Nanobody design against a DUF1858 domain-containing protein

The target was a DUF1858 domain-containing protein from Halobacteroidaceae, possibly a single domain of it. The site was a largely acidic surface of helices and loops around a phenylalanine.

Target sequence: MKIKKDMYVLDVLKEYPEVKKVLSDYGLSCSGCLGVDSAQIEEIAFNHEIDLESLLADLNKAVEKMEEKEE

Starting nanobody (VHH): QVQLVETGGGLVQAGGSLRLSCAASGNTEYIDAEGWFRQAPGKQRELVAAIFSSGRITYADSVKGRFTISRDNTKGSVYLQMNSLKPEDTAVYYCAARLDISEYSLKLYWGRGTQVTVSS

Modelled complex:
């Protein structure tokens, strides 16, 4: 599992741009929401009442699908 | 599992102060995040303040500089000090806690809420 709960959202977006859609689907596409540059994944999940287990699973699925395309 | 009980709500005049307390019981050793949310009539519930096991703290922009979240690890209690209260702070305030029992079992628990009413 490449994306973990203590990673910073900005760092994850820089390394795995493909996760932007997943964050958007959870309602995290507004500039104020993504303006939490210093926020960890576990923090944005709590702050926005998002199920952390589901968010992590969906983020890692997006990364796994992109790796399959790059083969 | 945890049970959360909020106290300290009430009626206060604008400019006044209140201190909310959240007492947690049960499997409190697994709590990795605690915080306060509020819901005004006809509005969606929103974050007010959060404190994480790392020591990091988050505040909603609307309360920064006026509200302070703190934790008393000896009592296992979380507090919200609310200063310079405004009528728009009127809401039911909910305590919430997330338990990290394992990296695959992350549960969110809620208190029943306490009413805060700020009169002009």
């Amino acid at each position: 599992m490449k994306i973990k709960k203590d990673m910073y959202v900005l760092d994850v977006l820089k390394e795995y741009p493909e996760v932007k859609k997943v964050l958007s689907d959870y309602g995290l596409s507004c500039s104020g929401c993504l303006g939490v540059d210093s926020a960890q994944i576990e923090e944005i999940a709590f702050n926005h009442e998002i199920d952390l287990e589901s968010l992590l699973a969906d983020l890692n699925k997006a990364v796994e699908k992109m790796e399959e395309k790059e083969e | 599992q945890v049970q959360l009980v909020e106290t300290g709500g009430g009626l206060v005049q604008a400019g006044g102060s209140l201190r909310l307390s959240c007492a947690a019981s049960g499997n409190t050793e697994y709590i990795d995040a605690e915080g306060w949310f509020r819901q005004a009539p006809g509005k969606q519930r929103e974050l007010v303040a959060a404190i994480f096991s790392s020591g990091r703290i988050t505040y909603a922009d609307s309360v920064k500089g006026r509200f302070t979240i703190s934790r008393d690890n000896t009592k296992g209690s979380v507090y919200l000090q609310m200063n310079s209260l405004k009528p728009e702070d009127t809401a039911v305030y909910y305590c919430a806690a997330r338990l990290d029992i394992s990296e695959y079992s992350l549960k969110l628990y809620w208190g029943r809420g306490t009413q805060v009413t700020v009169s002009s």

Residues are numbered sequentially along each chain, not by an antibody scheme. All structures and changes in binding described here were computed, and none was measured.

At the start, the binder's Ala33, Phe37, Ala50, Phe52, Ala96, Arg98 and Leu108 surrounded target Phe46. Binder Arg45, Arg56 and Arg98 formed salt bridges with target Glu49, Glu43 and Glu42, respectively, while binder Asp32 and Asp100 paired with target Lys5. Each trial mutated the working design, the best binder so far, and was compared with it.

1. Asp100→Gln raised predicted affinity. In CDR3, the aspartate had formed a salt bridge with target Lys5, which glutamine only grazed. Removing a negative charge near an acidic surface may have been worth more than that ion pair. Gln100 entered the working design.

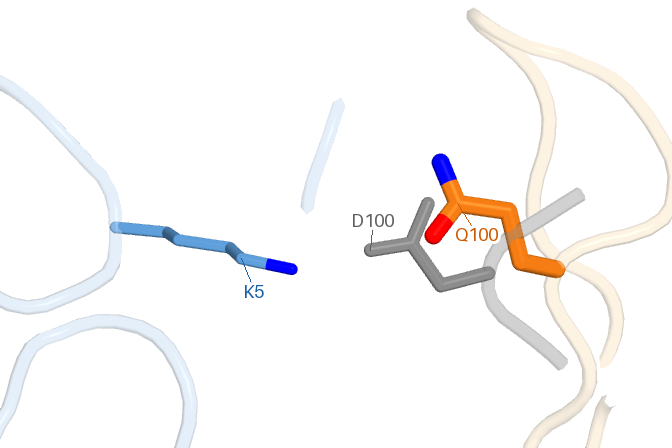
Asp100→Gln near target Lys5, with the old side chain gray, the new one orange and target residues blue. These views use one predicted model apiece and draw its polar contacts as dashes; the text goes by what most predictions agree on, which may be fewer bonds.

2. Ala33→Ile had a large negative predicted effect and was dropped. This CDR1 alanine had rested against target Phe46, and the mutant could not be placed reliably on the target. A bulky, β-branched side chain probably left too little room for the ring.

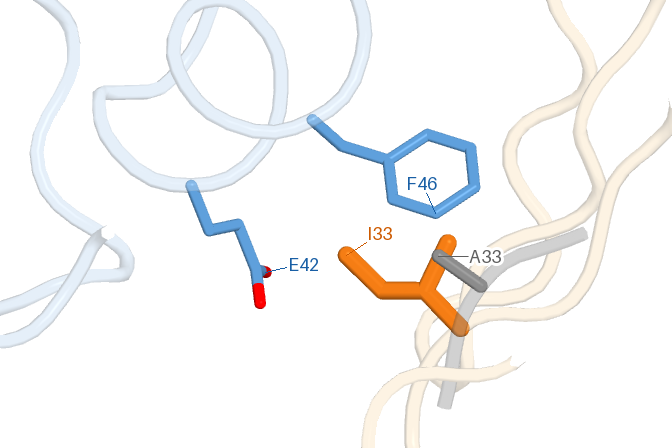
Ala33→Ile with target Glu42 and Phe46.

3. Gln100→Arg left predicted binding about the same, so Gln100 stayed. A marginal contact with target Lys5 gave way to a positive charge close to that lysine. Local repulsion may have been offset by attraction to the wider acidic surface.

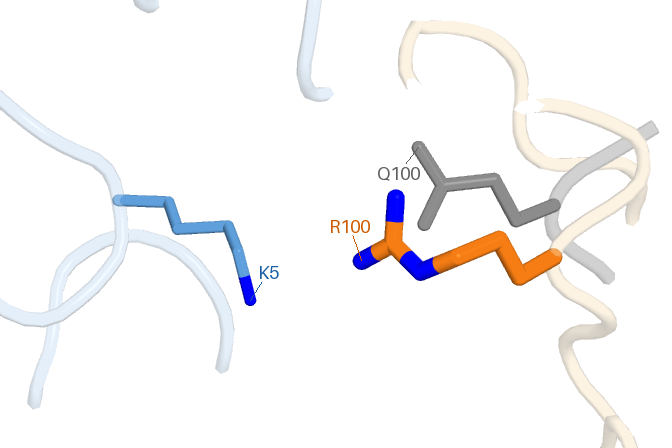
Gln100→Arg with target Lys5.

4. With Ala50→Val, predicted affinity fell sharply. The CDR2 alanine had lain against target Phe46, and no dependable complex emerged with valine. Even this modest enlargement seemed to crowd the ring, and alanine was retained.

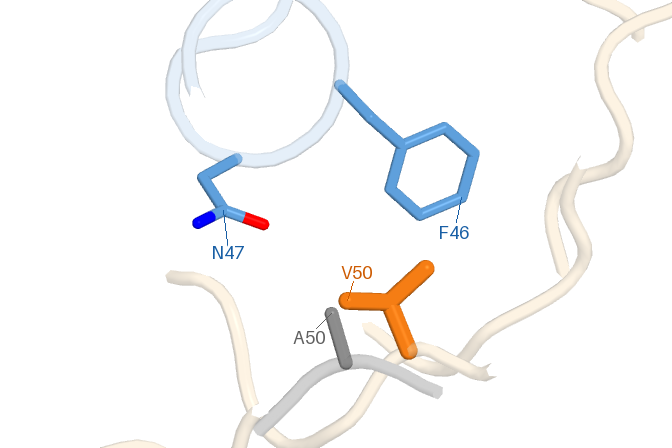
Ala50→Val with target Phe46 and Asn47.

5. Arg98→Lys + Tyr104→Phe + Ser105→Ala made predicted binding much weaker. In CDR3, Arg98 had held target Glu42 by both a salt bridge and a backbone hydrogen bond while leaning on Phe46. Binder Tyr104 and Ser105 had only skimmed target Glu53. The variant's placement was uncertain, and it was discarded. Arg98 had the most to lose, but this trial did not separate the mutations.

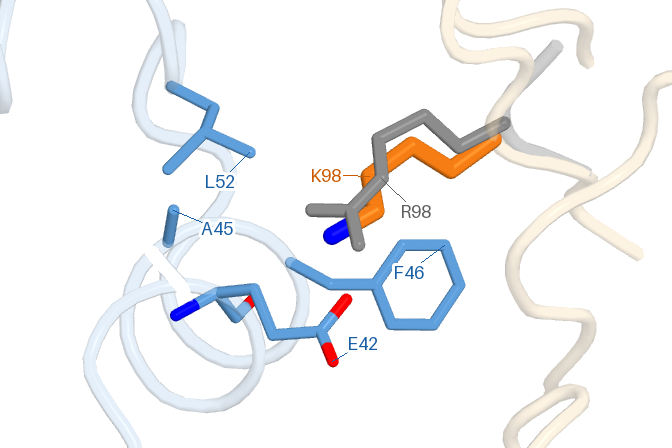
Arg98→Lys, overlaid on the earlier design's pose, with target Glu42, Ala45, Phe46 and Leu52.

6. For Asp32→Tyr + Arg56→Lys + Ser105→Asp, the predicted effect was strongly negative, and none was kept. Asp32 in CDR1 had sat near the like charge of target Glu42, and binder Ser105 at the fringe of target Glu53. Arg56 in CDR2 had paired with target Glu43 and hydrogen-bonded to the Ser38 backbone. Without a reliable model of the complex, the bulk of tyrosine, the shorter reach of lysine and a new acid near Glu53 were all possible causes.

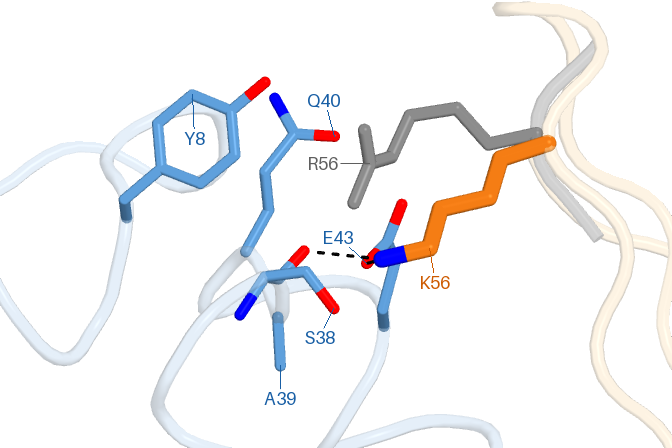
Arg56→Lys with target Tyr8, Ser38, Gln40 and Glu43.

7. Arg98→Tyr lowered predicted affinity greatly and was set aside. No clear binding mode was found. Tyrosine could in principle lie against target Phe46, but it had no positive charge to replace the arginine's salt bridge with Glu42.

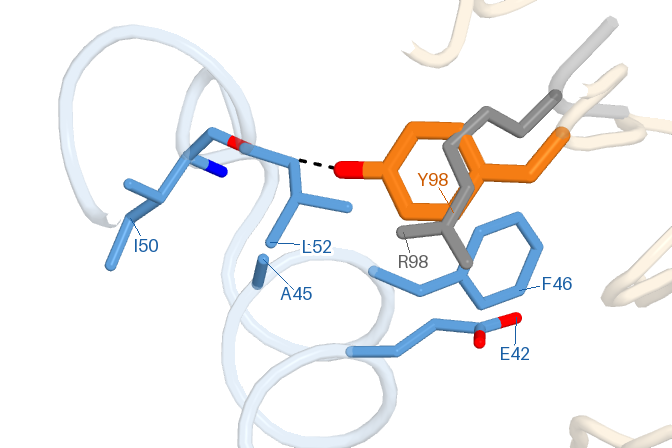
Arg98→Tyr with target Glu42, Ala45, Phe46 and Leu52.

8. Arg98→Lys alone gave far weaker predicted binding. The binder had no well-defined position, even though the charge was conserved. Arginine's flat guanidinium group, with its several hydrogen-bond donors, was probably needed to engage target Glu42 and Phe46 together. Arg98 stayed, and its loss would have been enough to explain trial 5.

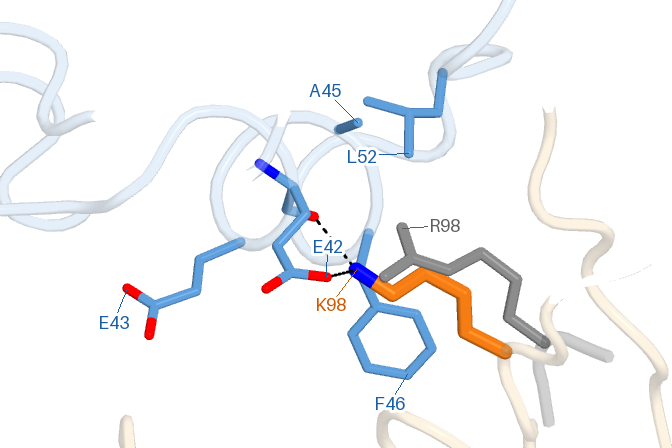
Arg98→Lys with target Glu42, Glu43, Phe46 and Leu52.

9. After Arg56→Gln + Ala97→Met + Tyr104→Val, predicted affinity fell steeply. Glutamine could not reproduce the arginine's salt bridge to target Glu43. In CDR3, Ala97 and Tyr104 had made only faint contact with target Phe46 and Glu53, respectively. Lost charge or added bulk near Phe46 could have been responsible, but the modelled complex was too uncertain to tell. The working design was unchanged.

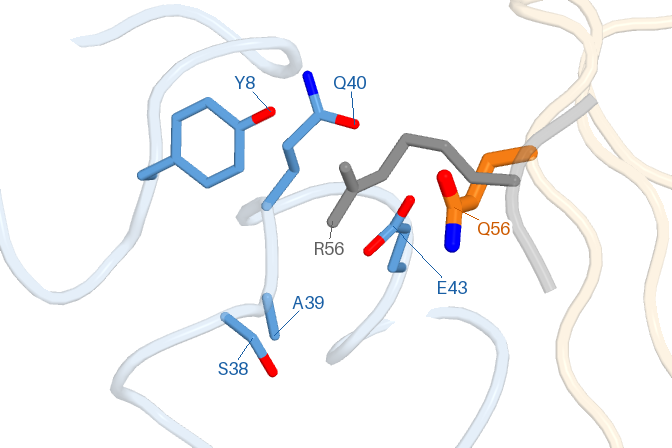
Arg56→Gln with target Tyr8, Ser38, Gln40 and Glu43.

10. Gln100→Glu had a negative predicted effect and was not adopted. Glutamate restored the salt bridge to target Lys5 that glutamine lacked. Both acids had now formed this pair and fared worse than glutamine, suggesting that negative charge here cost more than the bridge returned.

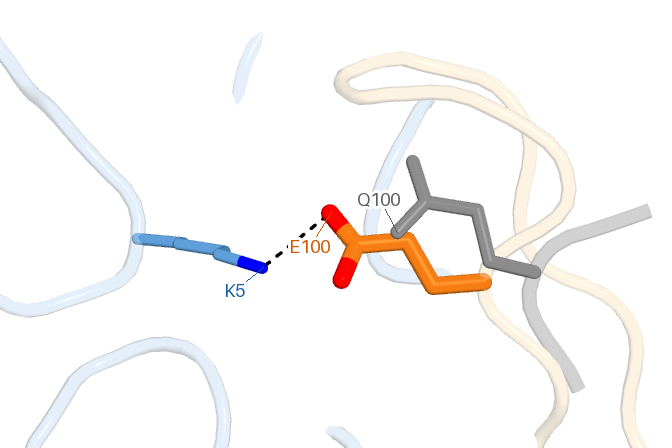
Gln100→Glu with target Lys5.

11. With Glu34→Met + Thr58→Asn + Tyr104→Ile, predicted binding was stronger, and all three joined the working design. Position 34 in CDR1 remained at the margin of target Phe46. Asn58 in CDR2 kept the threonine's hydrogen bond to target Asn47, though not its packing. Binder Ile104 lightly brushed target Met1 as well as Glu53, and binder Arg98 gained contact with target Leu52. Removing another acid may have helped, but no mutation was tested alone.

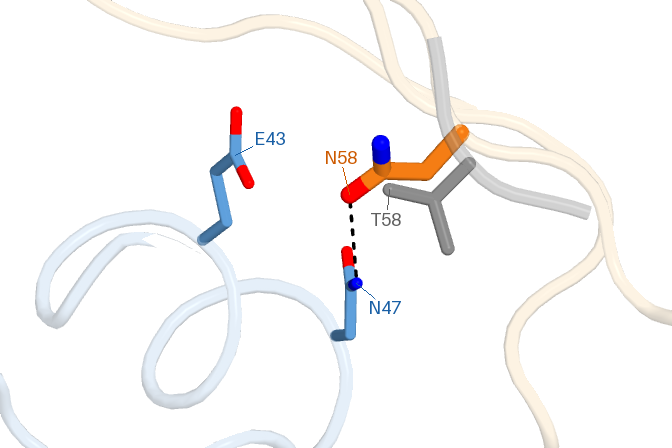
Thr58→Asn with target Glu43 and Asn47.

12. Ser54→Tyr + Arg98→Lys + Ser105→Asp caused a large fall in predicted affinity and was discarded. The serines had scarcely reached target Gln40 and Glu53, whereas Arg98 had engaged target Glu42, Phe46 and Leu52. No trustworthy arrangement was found. Given trial 8, losing the arginine was a likely cause, leaving the effects of the other mutations unknown.

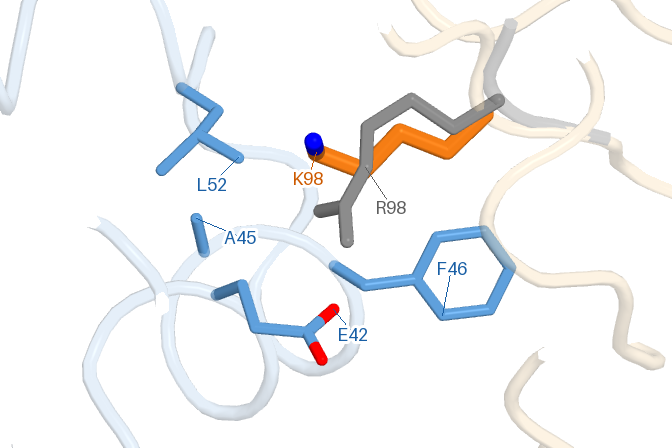
Arg98→Lys, superimposed on the earlier design's pose, with target Glu42, Ala45, Phe46 and Leu52.

13. Ser54→Asp had a strongly negative predicted effect, so serine remained. This CDR2 residue had only grazed target Gln40, too little contact to explain the result, and the mutant's placement was unresolved. Repulsion from nearby target Glu42 was one plausible reason.

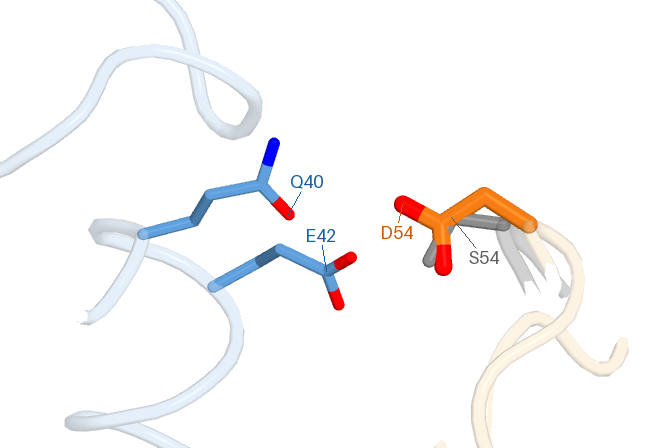
Ser54→Asp, overlaid on the earlier design's pose, with target Gln40 and Glu42.

14. Leu108→Trp weakened predicted binding greatly and was dropped. The CDR3 leucine had formed part of the wall around target Phe46, and the mutant yielded no convincing complex. The large indole probably intruded on the space that the ring needed.

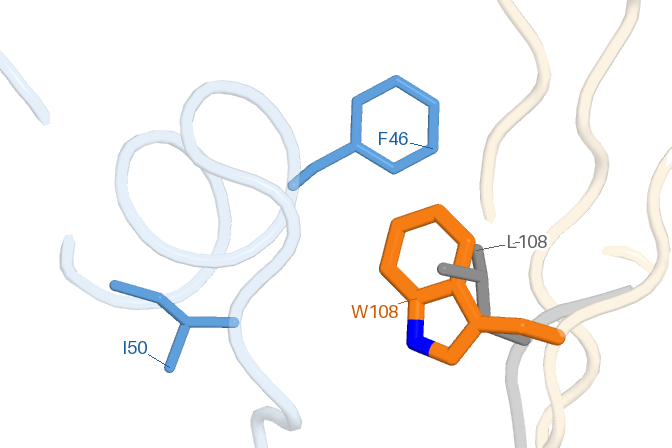
Leu108→Trp with target Phe46 and Ile50.

15. For Gln100→His + Ser105→Arg + Leu108→Ile, the predicted effect was roughly neutral. Gln100, which by now hydrogen-bonded to target Lys5, gave way to a histidine that hardly reached it. Arg105 stayed peripheral to target Glu53, and Ile108 met target Phe46 more loosely than leucine had. Binder Arg56 gained a hydrogen bond to target Tyr8 and contact with Gln40, while binder Asp32 and Arg98 lost their links to target Lys5 and Leu52, respectively. Gains and losses may have cancelled, and the set was not carried forward.

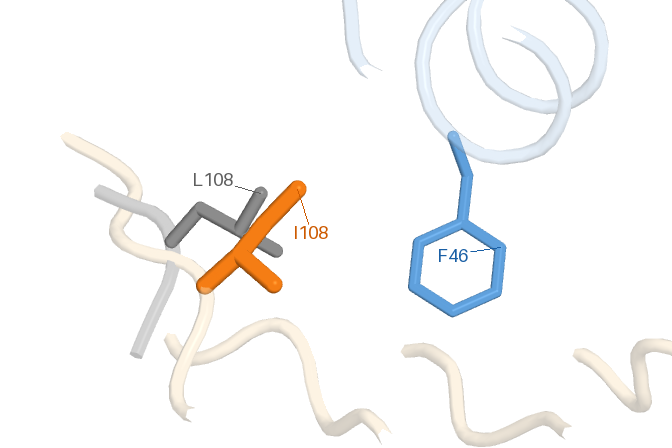
Leu108→Ile with target Phe46.

16. With Ala33→Leu, predicted affinity fell, and alanine was kept. Leucine still lay against target Phe46, which binder Leu47 now also contacted. However, binder Arg98 lost its contact with that ring and its hydrogen bond to the target Glu42 backbone, and binder Asp32 lost its salt bridge to target Lys5. The penalty was milder than with isoleucine, but extra bulk again appeared to disturb the pocket.

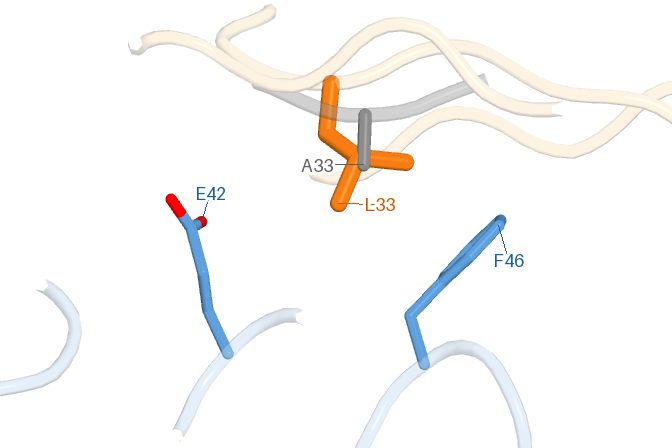
Ala33→Leu with target Glu42 and Phe46.

17. Arg56→Lys left predicted affinity essentially unchanged, and Arg56 stayed. Lysine preserved the salt bridge to target Glu43 and the hydrogen bond to the Ser38 backbone, trading packing against Glu43 for hydrogen bonds to Tyr8 and Gln40. Binder Asn58 also gained a hydrogen bond to target Glu43. This tolerance pointed toward the other mutations as the problem in trial 6, although the working design had since changed.

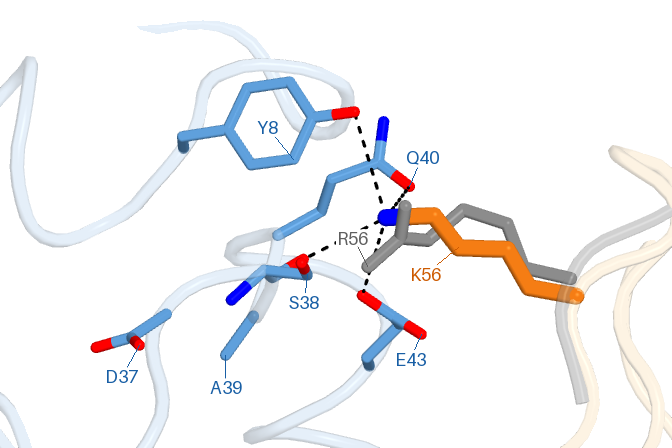
Arg56→Lys with target Tyr8, Ser38, Gln40 and Glu43.

18. Leu106→Tyr had a positive predicted effect and was adopted. This CDR3 tyrosine kept the leucine's contact with target Leu52 and added a hydrogen bond to Lys5. Binder Ile104 settled against target Glu53 and binder Ser105 hydrogen-bonded to it, while Arg98 lost contact with target Leu52. A ring tipped with a hydroxyl seemed to suit this partly hydrophobic, partly polar edge.

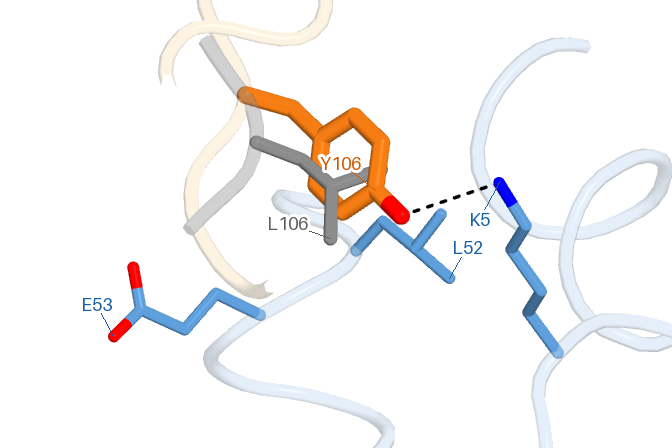
Leu106→Tyr with target Lys5, Leu52 and Glu53.

The best design overall came from trial 18 and carried Glu34→Met + Thr58→Asn + Asp100→Gln + Tyr104→Ile + Leu106→Tyr. Its predicted binding was far stronger than that of the starting nanobody, and its interface was modelled with confidence.

Final sequence: QVQLVETGGGLVQAGGSLRLSCAASGNTEYIDAMGWFRQAPGKQRELVAAIFSSGRINYADSVKGRFTISRDNTKGSVYLQMNSLKPEDTAVYYCAARLQISEISYKLYWGRGTQVTVSS

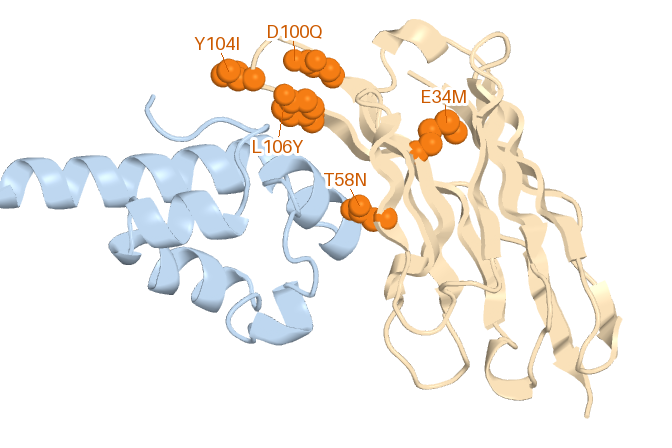
The whole final complex, with the target pale blue, the binder pale orange and side chains that differ from the start as orange spheres.

For this target, the predictions favored a close-fitting pocket around its Phe46, built from binder Ala33, Ala50 and Ala96 together with Phe37, Phe52, Arg98 and Leu108. Around the pocket, they favored positive side chains facing the target's glutamates. Binder position 98 needed arginine against Glu42, position 56 accepted arginine or lysine against Glu43, and Arg45, never varied, paired with Glu49. At the rim, they favored binder Tyr106 spanning target Leu52 and Lys5, and a non-acidic residue such as glutamine at position 100. The changes to avoid were added bulk at binder positions 33, 50 and 108, replacement of Arg98, and acids at 54 or 100, even where an acid could form a salt bridge.